The target was a bacterial DUF2288 domain-containing protein: MQDIKDKLAEDIADIEWKDLIPHSQRDAIIVVTPHLDLLDVGVAIASDNTQSVQHWISESLIYKPSAQQLSNWNAQPDTKFSTLIVQPFVLVAQSD

The starting binder was a 120-residue nanobody (VHH): QVQLVESGGGVVQPGRSLRLSCAASGFTIRGFDVGWYRQAPGKQRELVASIDDSGTTTNYADSVKGRFTISRDNSKNTMYLQMNSLKPEDTAVYYCATEVIFGRYSLDYWGQGTQVTVSS

In silico complex, binder last:
Amino acid sequence: MQDIKDKLAEDIADIEWKDLIPHSQRDAIIVVTPHLDLLDVGVAIASDNTQSVQHWISESLIYKPSAQQLSNWNAQPDTKFSTLIVQPFVLVAQSD
Amino acid sequence: QVQLVESGGGVVQPGRSLRLSCAASGFTIRGFDVGWYRQAPGKQRELVASIDDSGTTTNYADSVKGRFTISRDNSKNTMYLQMNSLKPEDTAVYYCATEVIFGRYSLDYWGQGTQVTVSS
Repeated sequence: MQDIKDKLAEDIADIEWKDLIPHSQRDAIIVVTPHLDLLDVGVAIASDNTQSVQHWISESLIYKPSAQQLSNWNAQPDTKFSTLIVQPFVLVAQSD
Repeated sequence: QVQLVESGGGVVQPGRSLRLSCAASGFTIRGFDVGWYRQAPGKQRELVASIDDSGTTTNYADSVKGRFTISRDNSKNTMYLQMNSLKPEDTAVYYCATEVIFGRYSLDYWGQGTQVTVSS
């Protein structure tokens, strides 16, 4: 658990929306609300902690991008995200 | 505790209308696809209508198309099925269900069902 967390923390990167579009097109983007730590969600997915992931989905704390969010981000493709890839998913939290 | 509760079922004459409601508690339906299913005695459960999480994509069984309308109100955590021009063959137990799929992760919740009987 700690080893996985340390490894995933190194993989967090700031990425602009324009570079995330291919992942959006394959429906791989998971948006993480400000109430959750991106790394904690990544660790849960990497550890196959299905109960935590399902709980966050049910509370709308992690979710697929809304149509409005996609429209906004496509209009401003330099919008920055803290990003963590945990295949097959790409976790994003808007940086600003 | 997660719960879906249907209401609005009953006995009606052919040609009349009913509106079913499904109230969710213990979770938010925002982000979930929602649907109404029905099961008549001795038959398999079938999809009647569905609406996606954005409210823009709807699907209807051929047997109800043009007569039934699904809708959702995320602010009230409730979904609806307006059933017009009811026929005896619409007689069934109606279930609401919610579903979300993120790759290998999925959640689906079901209600207890409400009886709709269409008879003269």

The site was a stretch of helix and loop with some neighbouring strand residues. In the starting model, the binder's CDR3 laid F102, Y105 and L107 across a largely hydrophobic surface that included target I30, V53, I57, Y63 and F89. Around it, binder R104 made a salt bridge with target D48, while the backbones of binder I101 and S106 hydrogen-bonded to target K64 and Q54, respectively.

Numbering is sequential along each chain and follows no antibody scheme. All structures and effects on binding were computed, not measured.

## Design 1: D33Y

For binding to the target, D33Y was predicted to be detrimental. Binder D33, in CDR1, had no stable contact with the target, yet with tyrosine there the nanobody could not be placed reliably. The contacts don't explain the loss.

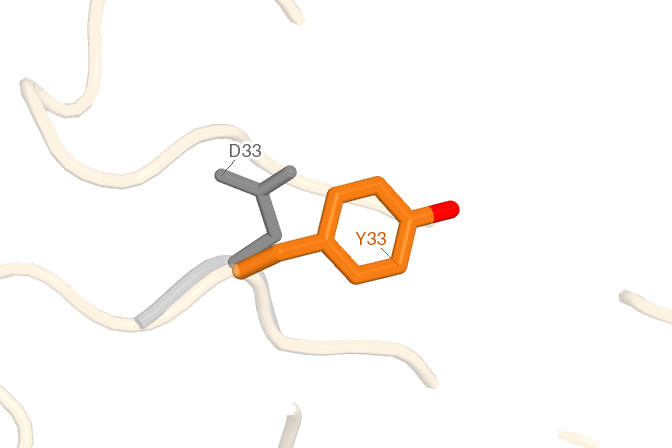
D33Y overlaid on the parent pose, old side chain gray and new orange, with no target residue (blue in the close-ups) near enough to draw. The close-ups each come from a single predicted structure, whose polar contacts are dashed; the description keeps to bonds found in a majority of the models.

## Design 2: D53S

When D53S was introduced, predicted binding improved. Neither aspartate nor serine at this CDR2 position touched the target consistently, so the benefit may have been indirect. D53S became part of the parent sequence, the best design so far.

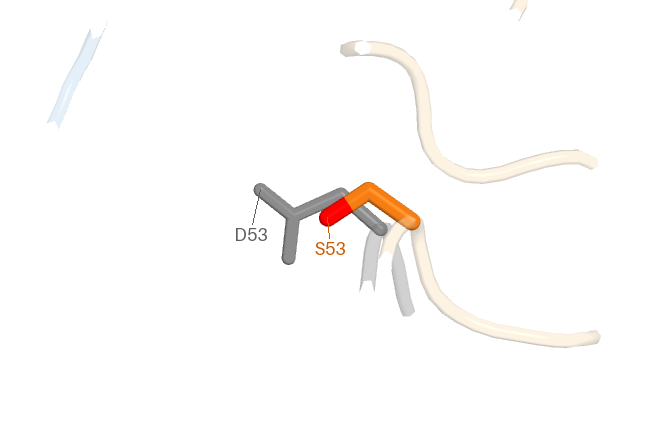
D53S, with no target residue near enough to draw.

## Design 3: F27N+Y105M

Let's talk about F27N+Y105M. It badly hurt predicted binding. Binder F27, in CDR1, had only grazed target S58 and E59, whereas Y105 lay against target T50, V53 and F89 and hydrogen-bonded to D48. The variant had no dependable binding mode. Methionine lacks both the ring and the hydroxyl, but either edit could have been responsible.

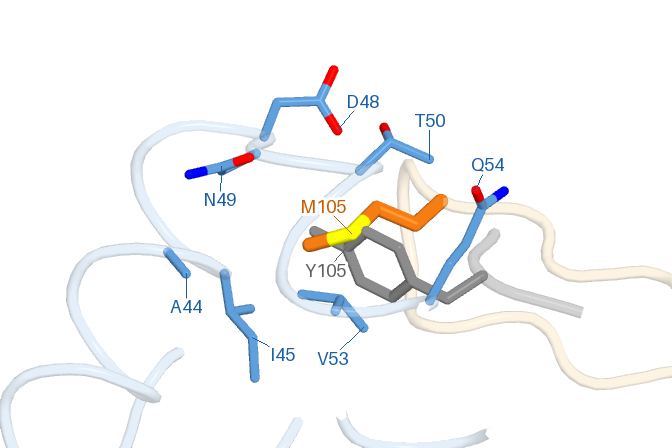
Y105M with nearby target residues, including D48, T50 and V53.

## Design 4: V100S+Y105H

V100S+Y105H was strongly detrimental in the prediction. Binder V100 had rested on target I57, and serine offers less nonpolar surface for that contact. Histidine at 105 keeps a ring but is shorter and more polar than tyrosine. Either change may explain why no convincing complex emerged.

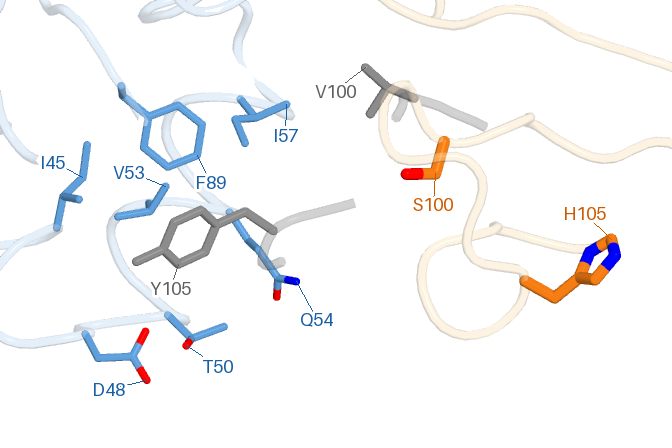
V100S+Y105H overlaid on the parent pose, near target D48, V53, I57 and F89.

## Design 5: F27W

With F27W in the parent sequence, predicted binding declined sharply. The light contact with target S58 and E59 gave way to an uncertain placement of the whole binder. So small a contact hardly explains that, and the larger indole may instead have disturbed CDR1.

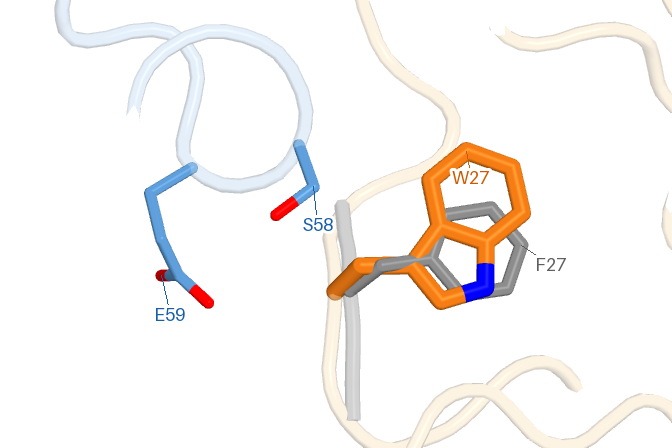
F27W overlaid on the parent pose, beside target S58 and E59.

## Design 6: F27P+L107F

Next came F27P+L107F, which greatly weakened modelled binding. Binder L107 had nestled against Q54, I57 and S58 on the target helix, and the variant no longer docked reliably. Phenylalanine may have been too bulky there, or proline at 27 may have distorted the CDR1 backbone.

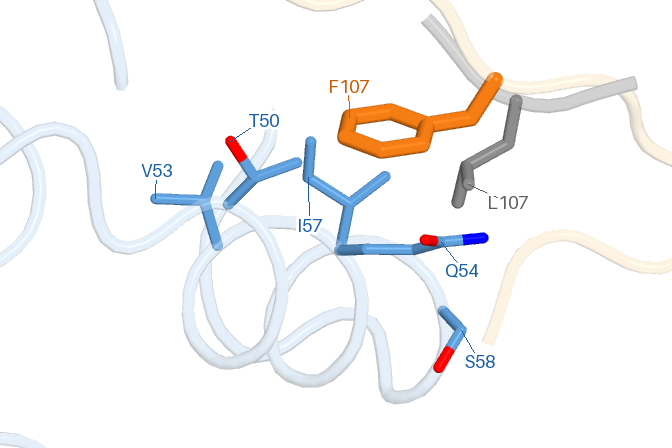
L107F beside target T50, V53, Q54, I57 and S58.

## Design 7: Y105D

For predicted binding, Y105D was highly detrimental. Tyrosine's contacts with target T50, V53 and F89 had no clear replacement, as the complex became uncertain. Aspartate probably covered too little of that surface, and it would also bring a negative charge near target D48.

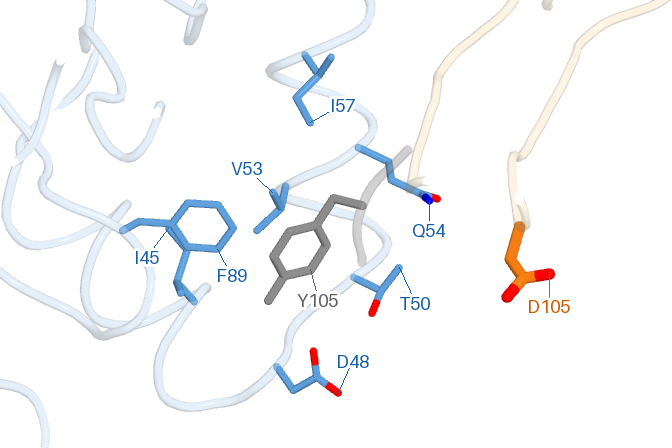
Y105D overlaid on the parent pose, near target D48, T50, V53 and F89.

## Design 8: Y105I+L107Q

When Y105I+L107Q went into the parent sequence, computed binding fell steeply. The edits removed the ring beside target V53 and F89 and put a polar amide where leucine had met target I57. No trustworthy pose remained, and this design could not separate the two effects.

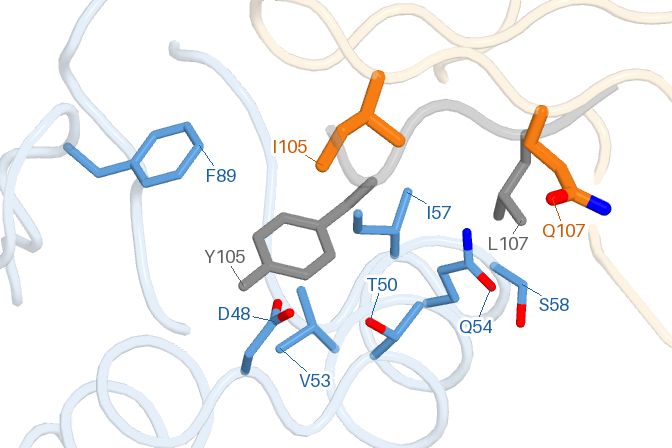
Y105I+L107Q overlaid on the parent pose, near target V53, Q54, I57 and F89.

## Design 9: Y105I

Take Y105I alone. It severely hurt predicted binding, so the edit at 107 was not needed to unsettle the complex. Isoleucine is hydrophobic, but its short, branched side chain probably could not cover target T50, V53 and F89 as tyrosine had, and it cannot hydrogen-bond to D48.

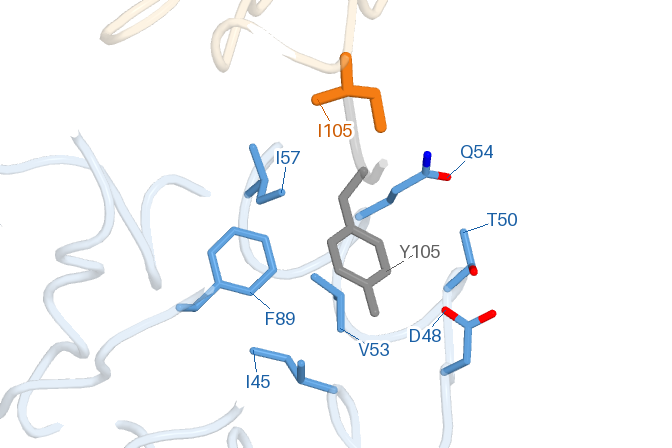
Y105I overlaid on the parent pose, near target D48, T50, V53 and F89.

## Design 10: F27D+V100W

F27D+V100W was predicted to be very damaging. Aspartate at binder position 27 would sit near the like-charged target E59, while tryptophan at 100 would need much more room than valine had beside target I57. Either could explain why the binder found no settled position.

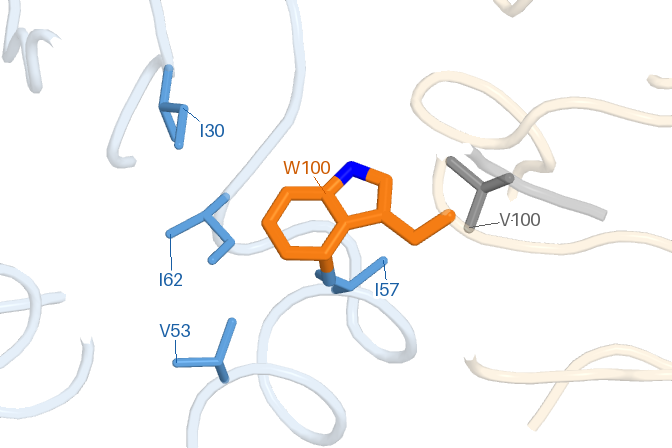
V100W with target I30, V53, I57 and I62.

## Design 11: T28R+F32Q

On adding T28R+F32Q, modelled binding dropped heavily. Both CDR1 residues had engaged target S58, T28 through a backbone-to-backbone hydrogen bond and F32 through packing. The new arrangement was uncertain. Arginine could in principle keep a backbone bond, which makes the lost ring a plausible cause, but neither edit was tested alone.

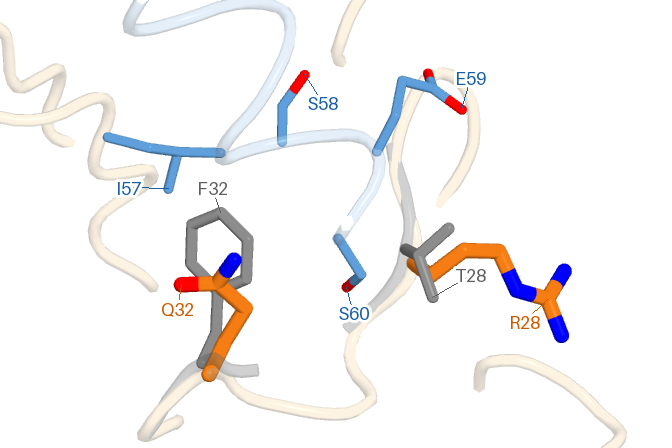
T28R+F32Q overlaid on the parent pose, beside target I57, S58, E59 and S60.

## Design 12: F32H+L107Y

Consider F32H+L107Y. It left predicted binding far worse. Binder F32 and L107 had both leaned on target S58, with L107 also covering Q54 and I57, and the variant gave no credible pose. Added polarity at 32 or added bulk at 107 may have spoiled the fit against the helix.

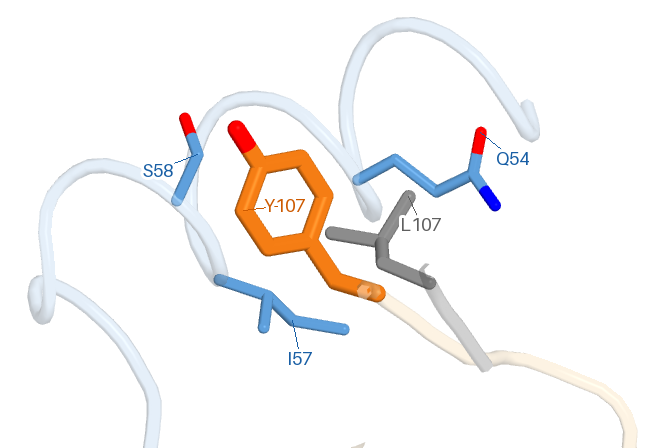
L107Y beside target Q54, I57 and S58.

## Design 13: F27N

By itself, F27N was strongly detrimental to predicted binding. Phenylalanine had merely brushed target S58 and E59, yet with asparagine the docking became unreliable. Since both a larger ring and a small polar residue failed here, F27 may have supported the shape of CDR1, as it often does in antibodies.

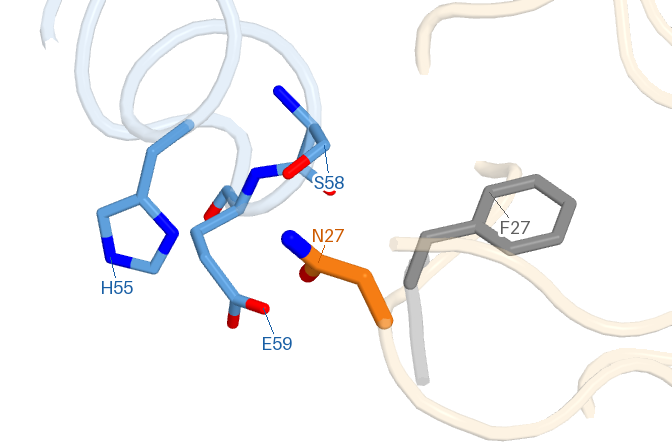
F27N overlaid on the parent pose, near target H55, S58 and E59.

## Design 14: Y105L

When Y105L was introduced, predicted binding declined drastically. Like isoleucine, leucine produced no well-defined complex. Hydrophobicity alone was apparently not enough where tyrosine had offered both a flat ring to target V53 and F89 and a hydrogen bond to D48.

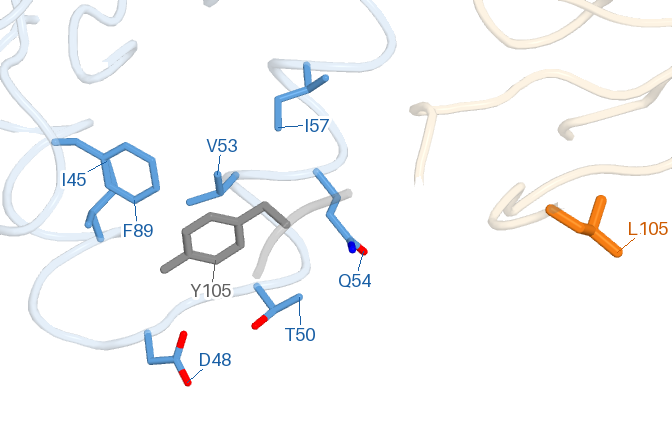
Y105L overlaid on the parent pose, near target D48, T50, V53 and F89.

## Design 15: V100N

Let's look at V100N. It helped predicted binding. Asparagine sat against target I57 just as valine had, with no new hydrogen bond to the target, so the contacts don't account for the gain. The edit joined D53S in the parent sequence.

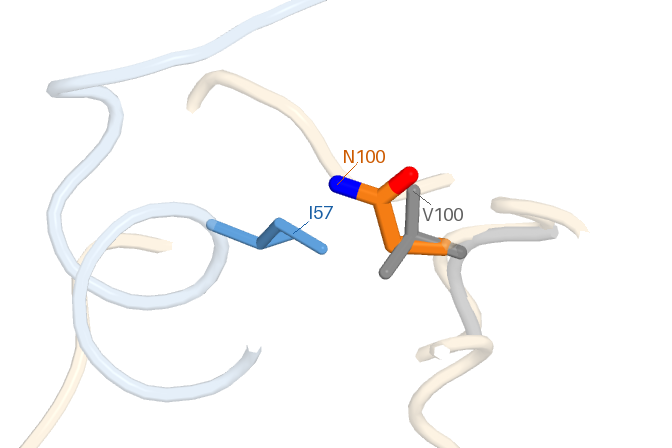
V100N beside target I57.

## Design 16: G31H+I101D

For binding to the target, G31H+I101D was predicted to be beneficial. Binder G31 had scarcely reached target S60, whereas histidine settled against both S60 and Y63. At binder position 101, a glancing contact with target K64 became a backbone hydrogen bond, and the negative charge may also have suited that lysine.

Binder T28 lost its packing against target E59, but the gains apparently outweighed that. Both edits were carried forward, with their separate contributions unknown.

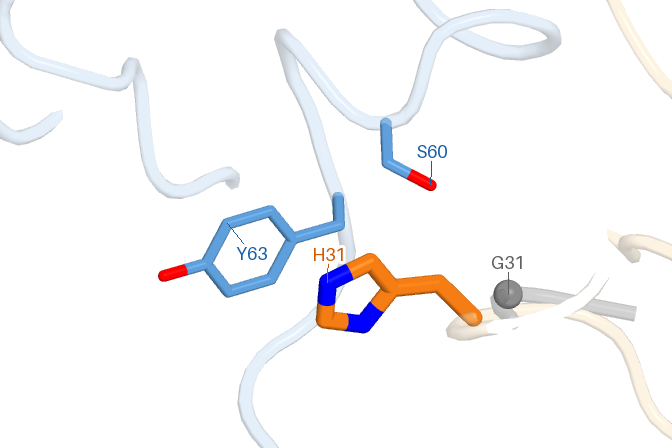
G31H with target S60 and Y63.

## Design 17: S54N+N100V

With S54N+N100V in the parent sequence, computed binding improved. Binder S54, in CDR2, had made no lasting target contact, while the longer asparagine touched target A67 and hydrogen-bonded to its backbone. Position 100 returned to valine, which only skimmed target I57 where asparagine had packed against it.

The new CDR2 contact was a plausible source of the gain, though it was not isolated. Both edits were kept, undoing V100N.

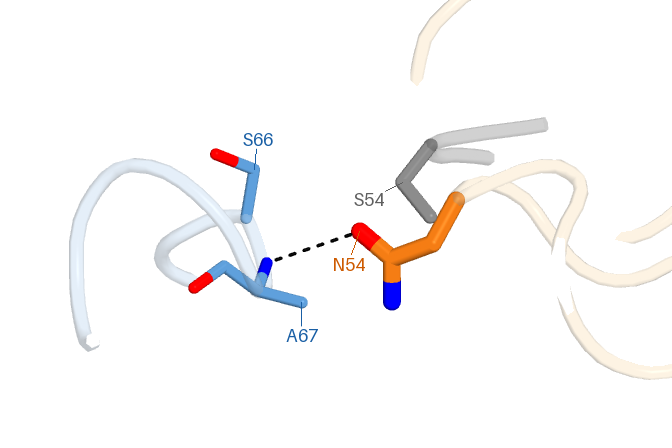
S54N with target S66 and A67.

## Design 18: F32L+F102E

Now for F32L+F102E. It did great harm to predicted binding. Binder F102 had occupied the hydrophobic patch of target I30, I57, I62, Y63 and F89, where burying a glutamate would probably be costly. F32L also removed the ring against target S58, so either edit may have contributed to the poorly defined complex.

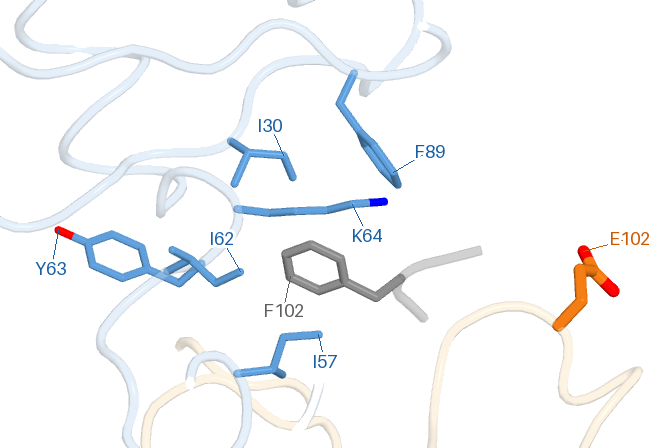
F102E overlaid on the parent pose, among target I30, I57, I62, Y63, K64 and F89.

## Design 19: F102W

F102W was detrimental to modelled binding. Tryptophan kept phenylalanine's contacts and also reached target K64, but binder Y105 lost its backbone hydrogen bond to target Q54. The larger ring may have fitted only by shifting CDR3, and the parent sequence kept F102.

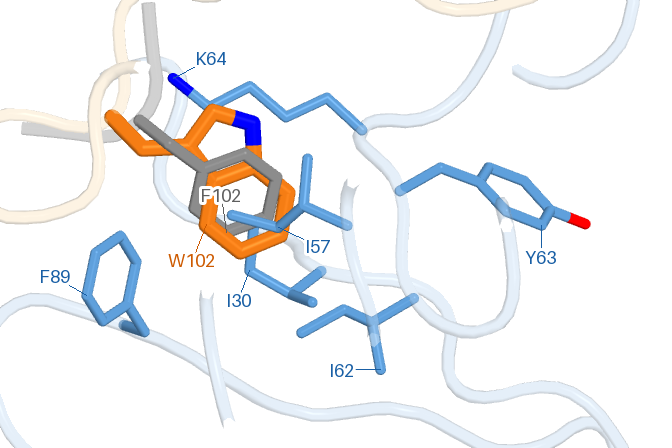
F102W among target I30, I57, I62, Y63, K64 and F89.

## What this target wants

The best overall was design 17, which carried G31H+D53S+S54N+I101D. It had a confidently modelled interface and was predicted to bind far better than the start.

Its sequence was: QVQLVESGGGVVQPGRSLRLSCAASGFTIRHFDVGWYRQAPGKQRELVASIDSNGTTTNYADSVKGRFTISRDNSKNTMYLQMNSLKPEDTAVYYCATEVDFGRYSLDYWGQGTQVTVSS

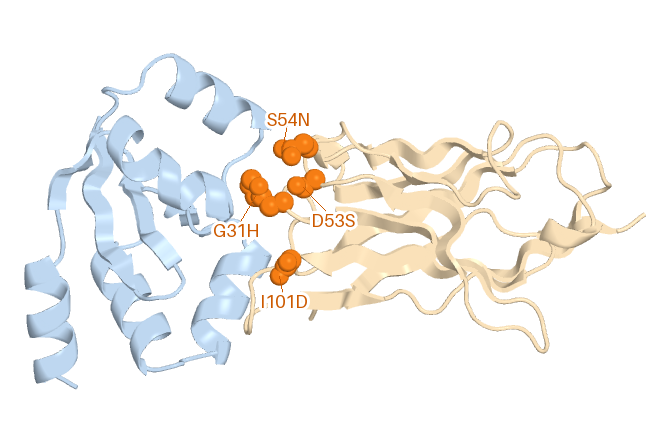
The final complex, with the target pale blue, the binder pale orange and the side chains that differ from the start as orange spheres.

The predictions favored an interface built on CDR3. That meant phenylalanine at binder position 102 for the hydrophobic patch around target I30, I57 and Y63, and tyrosine at 105 to cover target T50, V53 and F89 while bonding to D48. Binder L107 lay along the target helix, R104 paired its positive charge with target D48, and the CDR3 backbone bonded to target Q54 and K64.

Around that core, they favored keeping binder F27, T28 and F32 against target S58, although the evidence for T28 and F32, as for L107, came only from paired edits. The retained gains came with polar residues: serine at binder position 53 and, within pairs, histidine at 31, asparagine at 54 and aspartate at 101. Position 100 accepted valine or asparagine. The predictions argued against replacing binder Y105 or F27, enlarging F102 or putting tyrosine at 33, and probably against placing a charge in the hydrophobic patch.